# Mutations at the interface of a nanobody and a viral tail assembly chaperone

A lone phenylalanine is the only aromatic residue in the helical site examined here, on a tail assembly chaperone from a viral metagenome. Aliphatic side chains, glycines and charged residues make up most of the remainder. All structures and effects described were predicted, and no binding measurements contributed.

Target sequence, possibly a single domain: MPRLTIDLEKSLYPPIEVEIDGKIFVLKKVTQKMLKKIGQLDEEIPKGNLEAAWERLEVLFGPHKIFSNLDIFQVGQIIGFVIKSIMTTDKEEKKASRPEEKKSLS

Starting nanobody: QVQLVESGGGLVQAGGSLRLSCAASRSILSSHNVGWYRQAPGKQRELVADIRAFLGPKYADSVKGRFTIARDNAKNTAYLQMNSLKPEDTAVYYCNAREYGQPGESLWGQGTQVTVSS

Modelled complex:
């Protein structure tokens, strides 16, 4: 009988990488659970729960002590980069993306 | 600097419809959450509708089922379709954008007046 096997540890191609002070953090998979948690934490930051900013990194990469060395804007840059990479990965079309061709994604 | 420009406001009779537009001066919608707020005279500014990355649209209870938020990436524009308008919807409507990852940093438009006559 045919069988499909899913590797739960790999879904991104290529993986998203973030380098912080020479250390490379790799995001190989993004689940709905992770994205939902990121969204919940995003809503806490304007309310004054600033620790939620750093918790977003732990959702993506697990805990790491280097994260406490980042300021809130640096954390935001990392999170923004990850979100943008996920949202635009299938939109990057260097070969067919003449400057005027963006309408295929509407 | 990136600017947001609202348009599509005006005077309309109760029960009517309007579509507001929010055009960004640069191509930013692929990297920003976008929302609409409104402020009536003597009242606090309130959220009307918000599009967030990976989460469905969020609406104020007072507009659910009547208003629809959308975006058109090809035109770098967000929209608010307002149907079944009521006099209570009379307000200045503002577009708001927040870069992904930076939810405390807001860009605001200048506002567009919506007046709903009874």
């Amino acid at each position: 009988m045919p069988r499909l096997t899913i590797d739960l540890e790999k879904s991104l191609y290529p993986p998203i990488e973030v380098e912080i002070d020479g250390k490379i953090f790799v995001l190989k998979k993004v689940t709905q659970k992770m994205l939902k948690k990121i969204g919940q934490l995003d809503e806490e930051i304007p309310k004054g729960n600033l620790e939620a900013a750093w918790e977003r990194l732990e959702v993506l990469f697990g805990p790491h002590k280097i994260f406490s060395n980042l300021d809130i804007f640096q954390v935001g840059q990392i999170i923004g980069f990850v979100i943008k990479s996920i949202m635009t990965t299938d939109k990057e079309e260097k070969k067919a993306s003449r400057p005027e061709e963006k309408k295929s994604l509407s | 600097q990136v600017q947001l420009v609202e348009s599509g406001g005006g005077l309309v009779q109760a029960g009517g419809s309007l579509r507001l537009s929010c055009a960004a001066s640069r191509s930013i919608l692929s990297s920003h959450n976008v929302g609409w707020y409104r402020q009536a005279p003597g009242k606090q500014r309130e959220l009307v509708a918000d599009i967030r990355a990976f989460l469905g649209p969020k609406y104020a209870d007072s507009v659910k089922g009547r208003f629809t938020i959308a975006r058109d990436n090809a035109k770098n524009t967000a929209y608010l379709q307002m149907n079944s308008l009521k006099p209570e919807d009379t307000a200045v409507y503002y577009c708001n954008a927040r870069e992904y990852g930076q939810p405390g940093e807001s860009l605001w438009g200048q506002g567009t007046q919506v007046t709903v006559s009874s």

Numbering runs sequentially along each chain, with no antibody scheme. At the start, the binder's CDR2 lay against target L35, G39, I83, I86 and M87, and binder R52 formed a salt bridge with target E43. CDR3 extended from target D42, I45 and P46 to F73 and I83. All mutations were in the binder, and each variant was made from and compared with the incumbent, the best design so far.

## 1. F54L and G104F

F54->L changed a CDR2 residue resting on target L35, I83, I86 and M87, while G104->F changed a CDR3 residue without lasting contacts. The binder's predicted hold on the target was essentially unchanged, and the starting design remained the incumbent. L54 kept its hydrophobic partners except I83, suggesting that this patch did not require an aromatic ring. F104 found no stable partner.

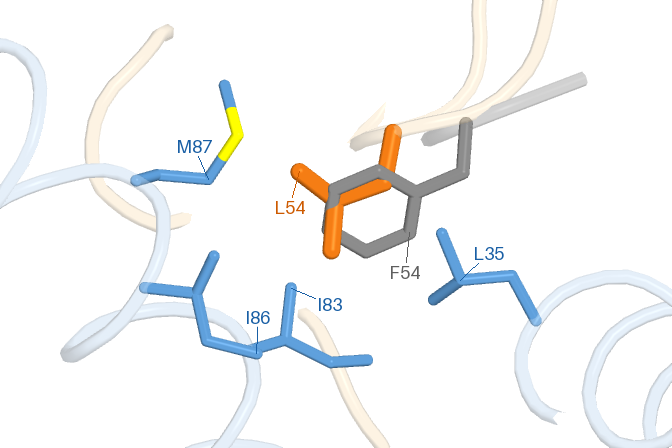
F54->L beside target L35, I83, I86 and M87, with the old side chain gray, the new one orange and target residues blue. Here and below, any dashes link polar atoms that lie close in one sampled model; the text follows the consensus of the predictions, so the two can differ.

## 2. S31N, V34M and Q102F

In CDR1, S31->N replaced a contact with target K84, and V34->M lay outside the interface. In CDR3, Q102->F replaced a glutamine that hydrogen-bonded to the target's F73 backbone and touched G76. Predicted binding improved, and this variant became the incumbent.

F102 lay against target F73, G76 and Q77, whereas N31 only grazed K84 and M34 made no lasting contact. A glycine leaves a flat opening on a helix that can suit a ring, so F102 was the likeliest contributor, although it was not tested alone.

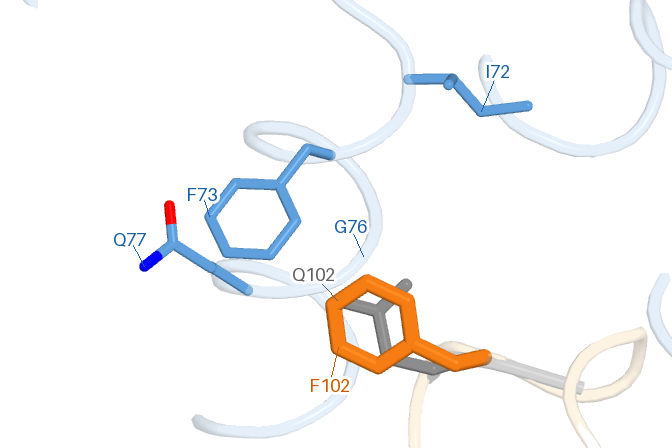
Q102->F beside target I72, F73, G76 and Q77.

## 3. L55D, G101W and P103D

L55->D altered a light contact with target K36 and G39. G101->W replaced a glycine whose backbone hydrogen-bonded to target R56, and P103->D replaced a proline lying on D42 and I45. Together they were a major setback for predicted binding, and the incumbent stayed. No reliable binding arrangement emerged. Tryptophan may have crowded the loop, and an aspartate near target D42 may have been repelled.

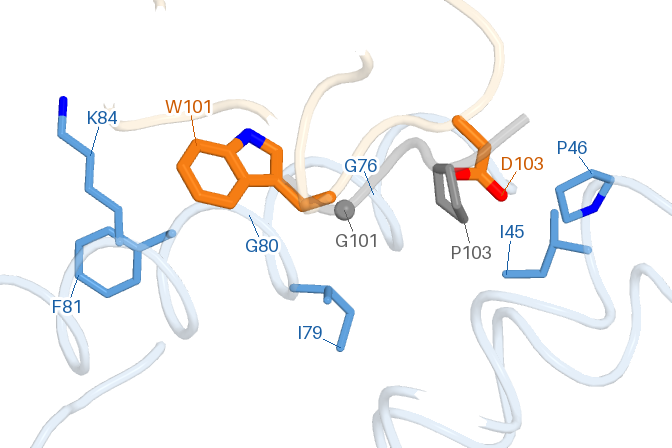
P103->D and G101->W laid onto the incumbent's pose, near target I45, P46, G76 and G80.

## 4. N31Y, Y100N and G101A

N31->Y changed a marginal contact with target K84, Y100->N removed a ring lying across G80, I83 and K84, and G101->A added a methyl group at the R56 contact. The mutations severely destabilized the modelled complex and were discarded. The binder could not be placed with confidence. Asparagine probably covered I83 poorly, and even alanine may have been too large at 101.

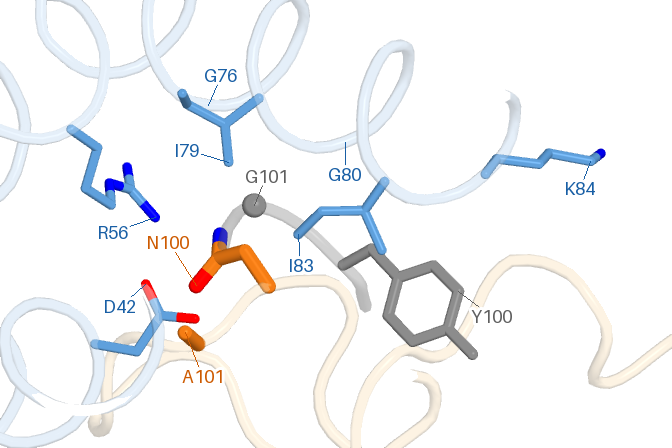
Y100->N and G101->A laid onto the incumbent's pose, near target R56, G80, I83 and K84.

## 5. G101W and P103Y

G101->W and P103->Y put large rings at the backbone contact with target R56 and the proline contact with D42 and I45. The predicted hold was far weaker, and neither was kept. The variant had no dependable pose. Glycine allows unusual backbone angles and proline restricts them, so replacing both may have distorted CDR3.

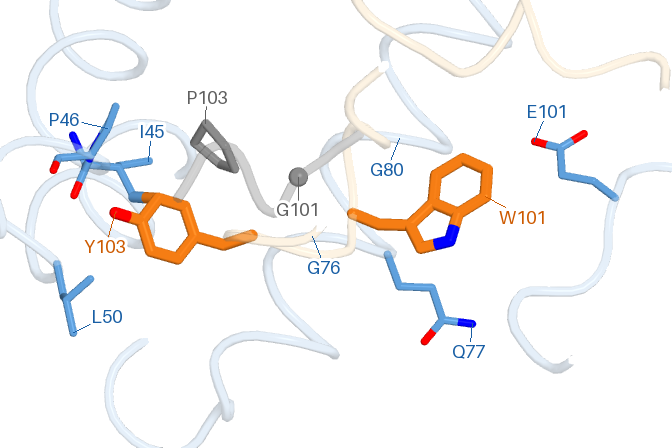
G101->W and P103->Y near target I45, P46, G76 and G80.

## 6. N33A, A53M and G104F

N33->A changed a CDR1 residue without lasting contacts, A53->M enlarged a CDR2 residue touching target M87, and G104->F replaced a glycine that now brushed P46. Predicted binding held steady, and the incumbent was retained.

The pose shifted, with M53 meeting target D42 and I83 and F104 reaching I45, I72 and F73. Binder F54 exchanged I86 for I38, and binder D50 approached target E43. Repulsion between those acids may have offset the added packing.

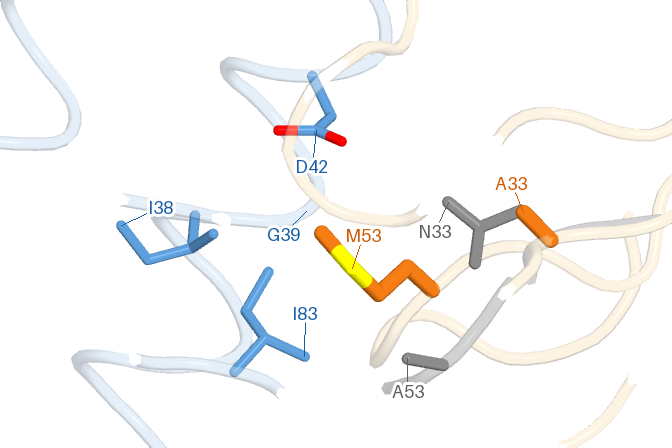
A53->M and N33->A, with the old binder laid onto the new pose, and target I38, G39, D42 and I83.

## 7. G101M and F102Y

G101->M added a flexible side chain at the contact with target R56, and F102->Y added a hydroxyl to the ring on F73, G76 and Q77. The pair was a large setback for predicted binding and was dropped. No trustworthy arrangement was found. Flexibility did not appear to rescue a side chain at 101, although the tyrosine could also have been responsible.

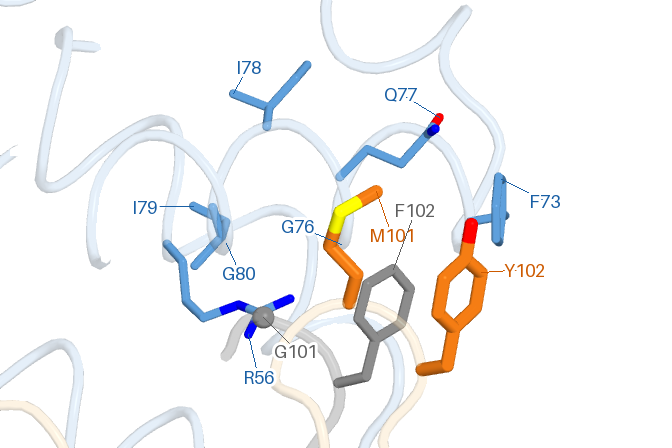
G101->M and F102->Y laid onto the incumbent's pose, near target R56, F73, G76 and Q77.

## 8. F54W and F102H

F54->W enlarged the ring on target L35, I83, I86 and M87, while F102->H made the ring on F73, G76 and Q77 smaller and more polar. The modelled complex was strongly destabilized, leaving the incumbent in place. The binder's position was uncertain. Tryptophan may have overfilled one patch, or histidine may have supplied too little nonpolar surface to the other.

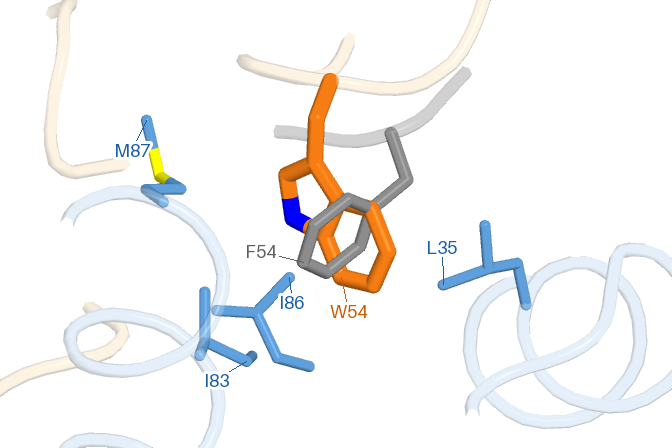
F54->W beside target L35, I83, I86 and M87.

## 9. N31S and E99D

N31->S restored the original residue at the faint contact with target K84, and E99->D shortened a CDR3 residue with no regular partner. The predicted hold was about the same, and the variant was not adopted. S31 still only grazed K84, while binder Y100 gained a backbone hydrogen bond to target R56 and contact with M87. The result suggested that N31 had contributed little to variant 2.

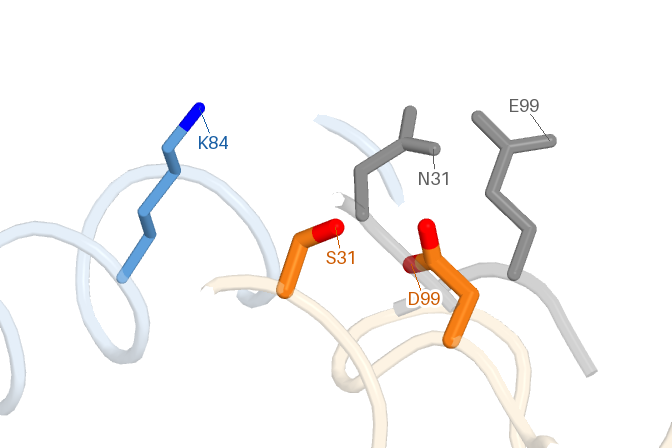
N31->S and E99->D, with target K84.

## 10. F54W and G101Y

F54->W added bulk at the hydrophobic patch around target L35 and M87, and G101->Y did so at the backbone contact with R56. Predicted binding worsened sharply, and both were rejected. No convincing pose remained. Crowding was plausible at either position, but their effects could not be separated.

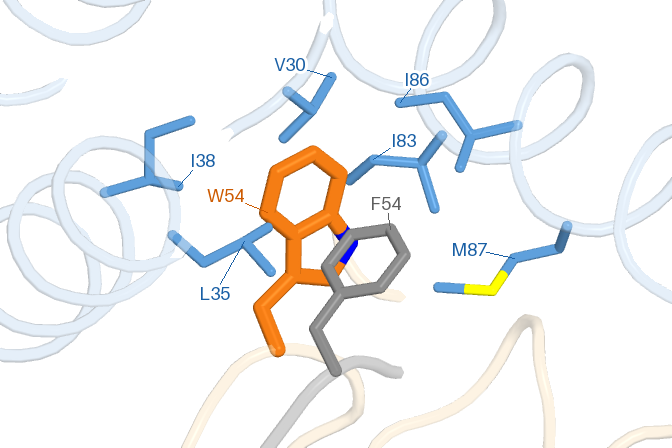
F54->W near target L35, I38, I83, I86 and M87.

## 11. F54L and G104F

F54->L and G104->F were applied to an incumbent in which F54 touched target L35, I83, I86 and M87, and G104 skimmed P46. In this background they improved predicted binding, giving a new incumbent.

L54 again gave up I83, and binder L55 settled against target K36. F104 covered target I45, I72 and F73, which it had not done in variant 1. The mutations from variant 2, most plausibly F102, may have positioned the loop so that this ring could reach the hydrophobic surface.

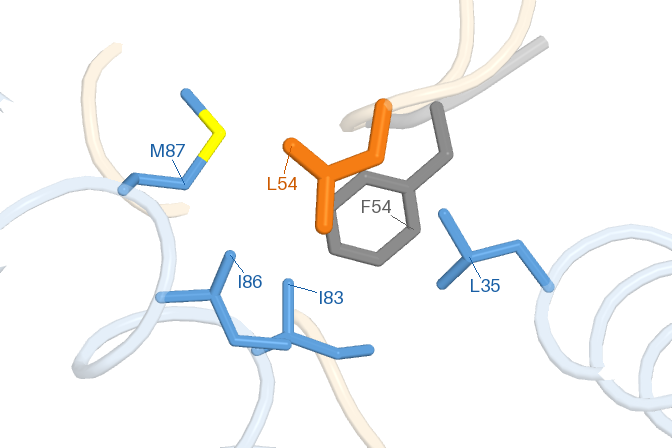
F54->L beside target L35, I83, I86 and M87.

## 12. N31F, Y100W and F102I

N31->F, Y100->W and F102->I replaced residues touching, respectively, target K84, I83, and the group of F73, G76 and Q77. They greatly destabilized the predicted complex and were not carried forward. The binder had no well-defined placement. All the replacements were hydrophobic, suggesting that shape also mattered: branched isoleucine, for example, cannot lie as flat as a ring.

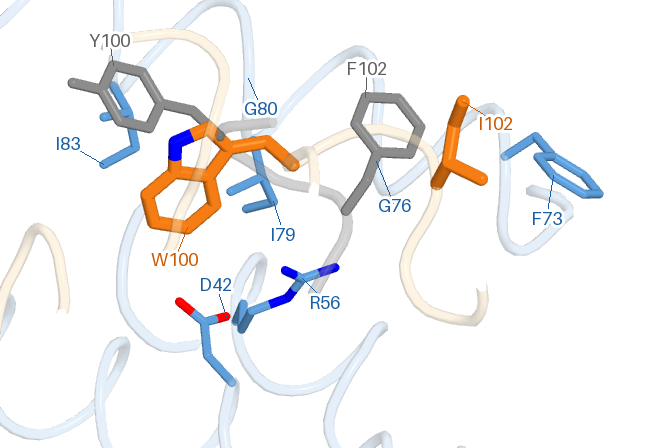
Y100->W and F102->I near target F73, G76, G80 and I83.

## 13. A53M, Y100L and F102L

A53->M enlarged a residue in slight contact with target I83 and M87. Y100->L and F102->L removed the rings on I83 and on F73, G76 and Q77. The predicted hold was much weaker, and the incumbent stood. No pose was dependable. Because M53 had been tolerated in variant 6, loss of one or both rings was the likelier cause.

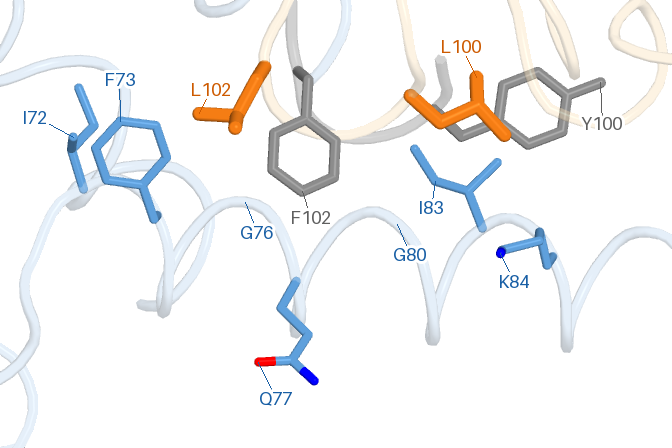
Y100->L and F102->L near target F73, G76, G80 and I83.

## 14. L54V and P103K

L54->V shortened the side chain on target L35, I86 and M87, and P103->K replaced the proline on D42 and I45. Predicted binding worsened greatly, and the variant was set aside. No reliable complex emerged, despite the possibility of lysine pairing with D42. Valine may have fallen short of its patch, or the loop may have needed proline's rigidity.

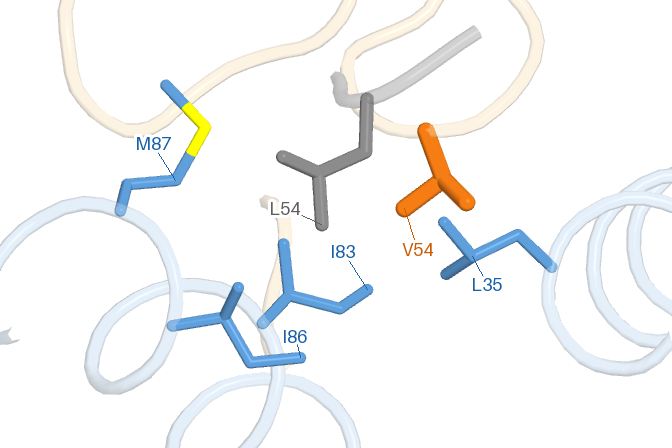
L54->V laid onto the incumbent's pose, beside target L35, I83, I86 and M87.

## 15. L55I and F102Y

L55->I moved the branch point of a side chain touching target L35 and K36, and F102->Y modified the ring on F73, G76 and Q77. These conservative mutations were a large setback for predicted binding and were not retained.

Y102 hydrogen-bonded to the target backbone at F73 and Q77 and still lay on F73 and G76. However, I55 lost target K36, and binder F104 lost F73. The new hydrogen bonds may not have repaid the disturbed packing, though the contacts did not explain so large a decline.

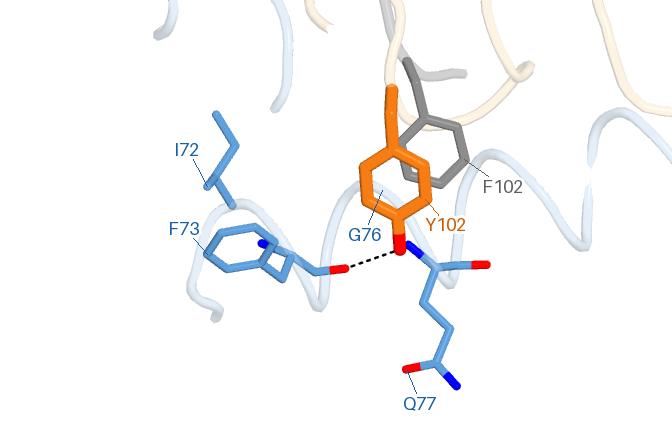
F102->Y beside target I72, F73, G76 and Q77.

## 16. A53W and P103L

A53->W added bulk to a weak contact with target I83 and M87, and P103->L replaced the proline on D42 and I45. The modelled complex was severely destabilized, so the incumbent remained. The binder could not be positioned reliably. Tryptophan may not have fitted, and leucine offered nonpolar surface without proline's backbone constraint.

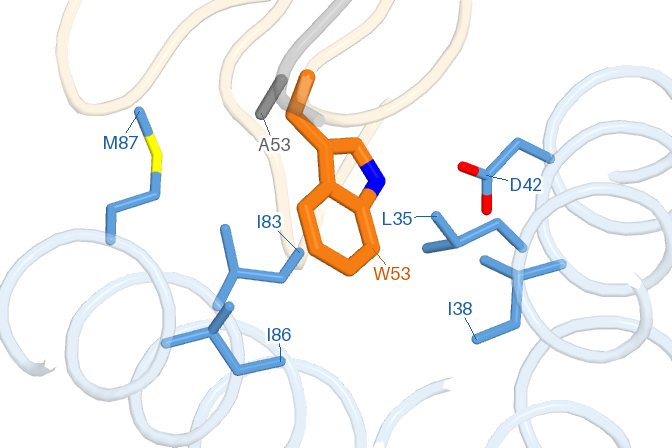
A53->W near target L35, I38, I83 and M87.

## 17. F104Y and E105L

F104->Y added a hydroxyl to the ring on target I45, I72 and F73, and E105->L replaced an acid at the edge of F73. The predicted hold was stronger, and this variant became the incumbent.

The pose shifted, placing Y104 on target I45, P46 and I72, while L105 made no lasting contact. A better seat for the ring or removal of the charge may have helped, but the contacts did not distinguish these explanations.

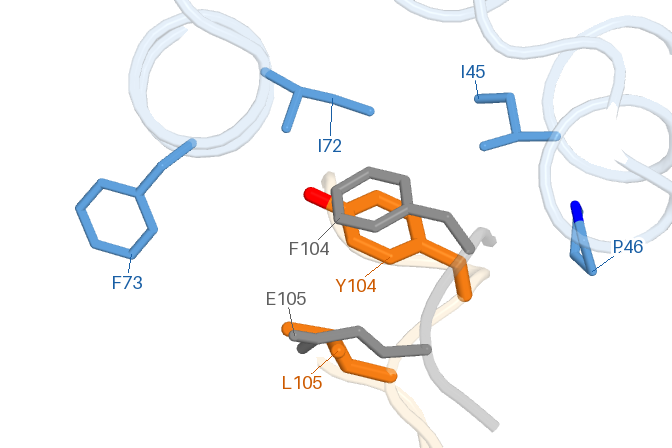
F104->Y and E105->L near target I45, P46, I72 and F73.

## 18. P57I and Y104F

P57->I changed a CDR2 residue outside the interface, and Y104->F removed the hydroxyl from the ring on target I45, P46 and I72. Predicted binding stayed about level, and the incumbent was kept. I57 found no partner, and F104 returned to I45, I72 and F73. Either ring therefore seemed acceptable, which suggested that the hydroxyl alone did not account for the gain in variant 17.

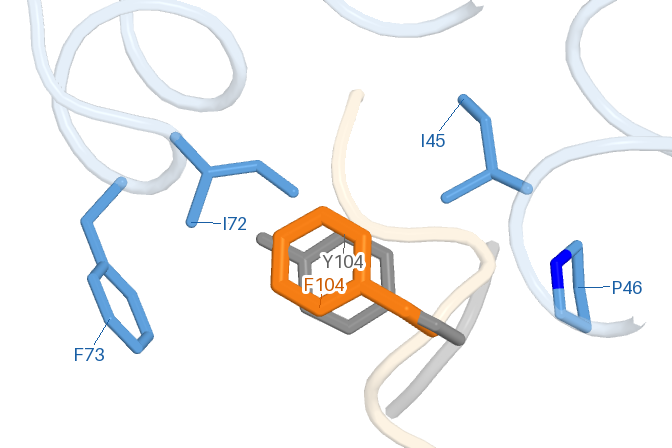
Y104->F beside target I45, P46, I72 and F73.

## The resulting design

Variant 17 was the best design overall, carrying S31->N, V34->M, F54->L, Q102->F, G104->Y and E105->L. Its predicted binding was far better than that of the starting nanobody, although confidence in the modelled interface was only moderate.

Final sequence: QVQLVESGGGLVQAGGSLRLSCAASRSILSNHNMGWYRQAPGKQRELVADIRALLGPKYADSVKGRFTIARDNAKNTAYLQMNSLKPEDTAVYYCNAREYGFPYLSLWGQGTQVTVSS

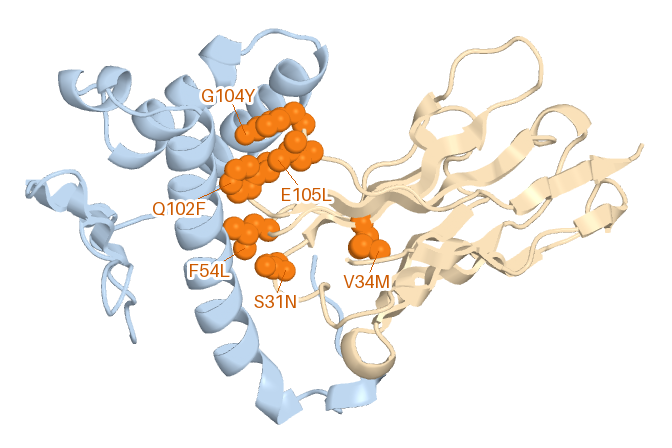
The whole final complex, with the target pale blue, the binder pale orange and side chains that differ from the start as orange spheres.

## What the predictions favored at this site

The predictions favored a CDR3 that laid aromatic rings along the target's helices: Y100 on I83 and K84, F102 on F73, G76 and Q77, and tyrosine or phenylalanine at 104 on I45 and I72. Between the rings, binder G101 offered its backbone to target R56, and binder P103 rested on D42 and I45.

In CDR2, they favored leucine or phenylalanine at 54 for target L35, I86 and M87, with L55 against L35 and K36. Binder R52 and K58 supplied positive charge for salt bridges with target E43 in the final model.

Every variant that replaced Y100, G101 or P103, exchanged F102, or placed tryptophan or valine at 54 had far worse predicted binding. The same applied to tryptophan at 53, aspartate or isoleucine at 55, and aromatics at 31. These mutations always came in combination, so none was individually shown to be harmful. The predictions nonetheless favored avoiding them, preserving the glycine and proline of CDR3, and matching each hydrophobic side chain to the shape of its patch.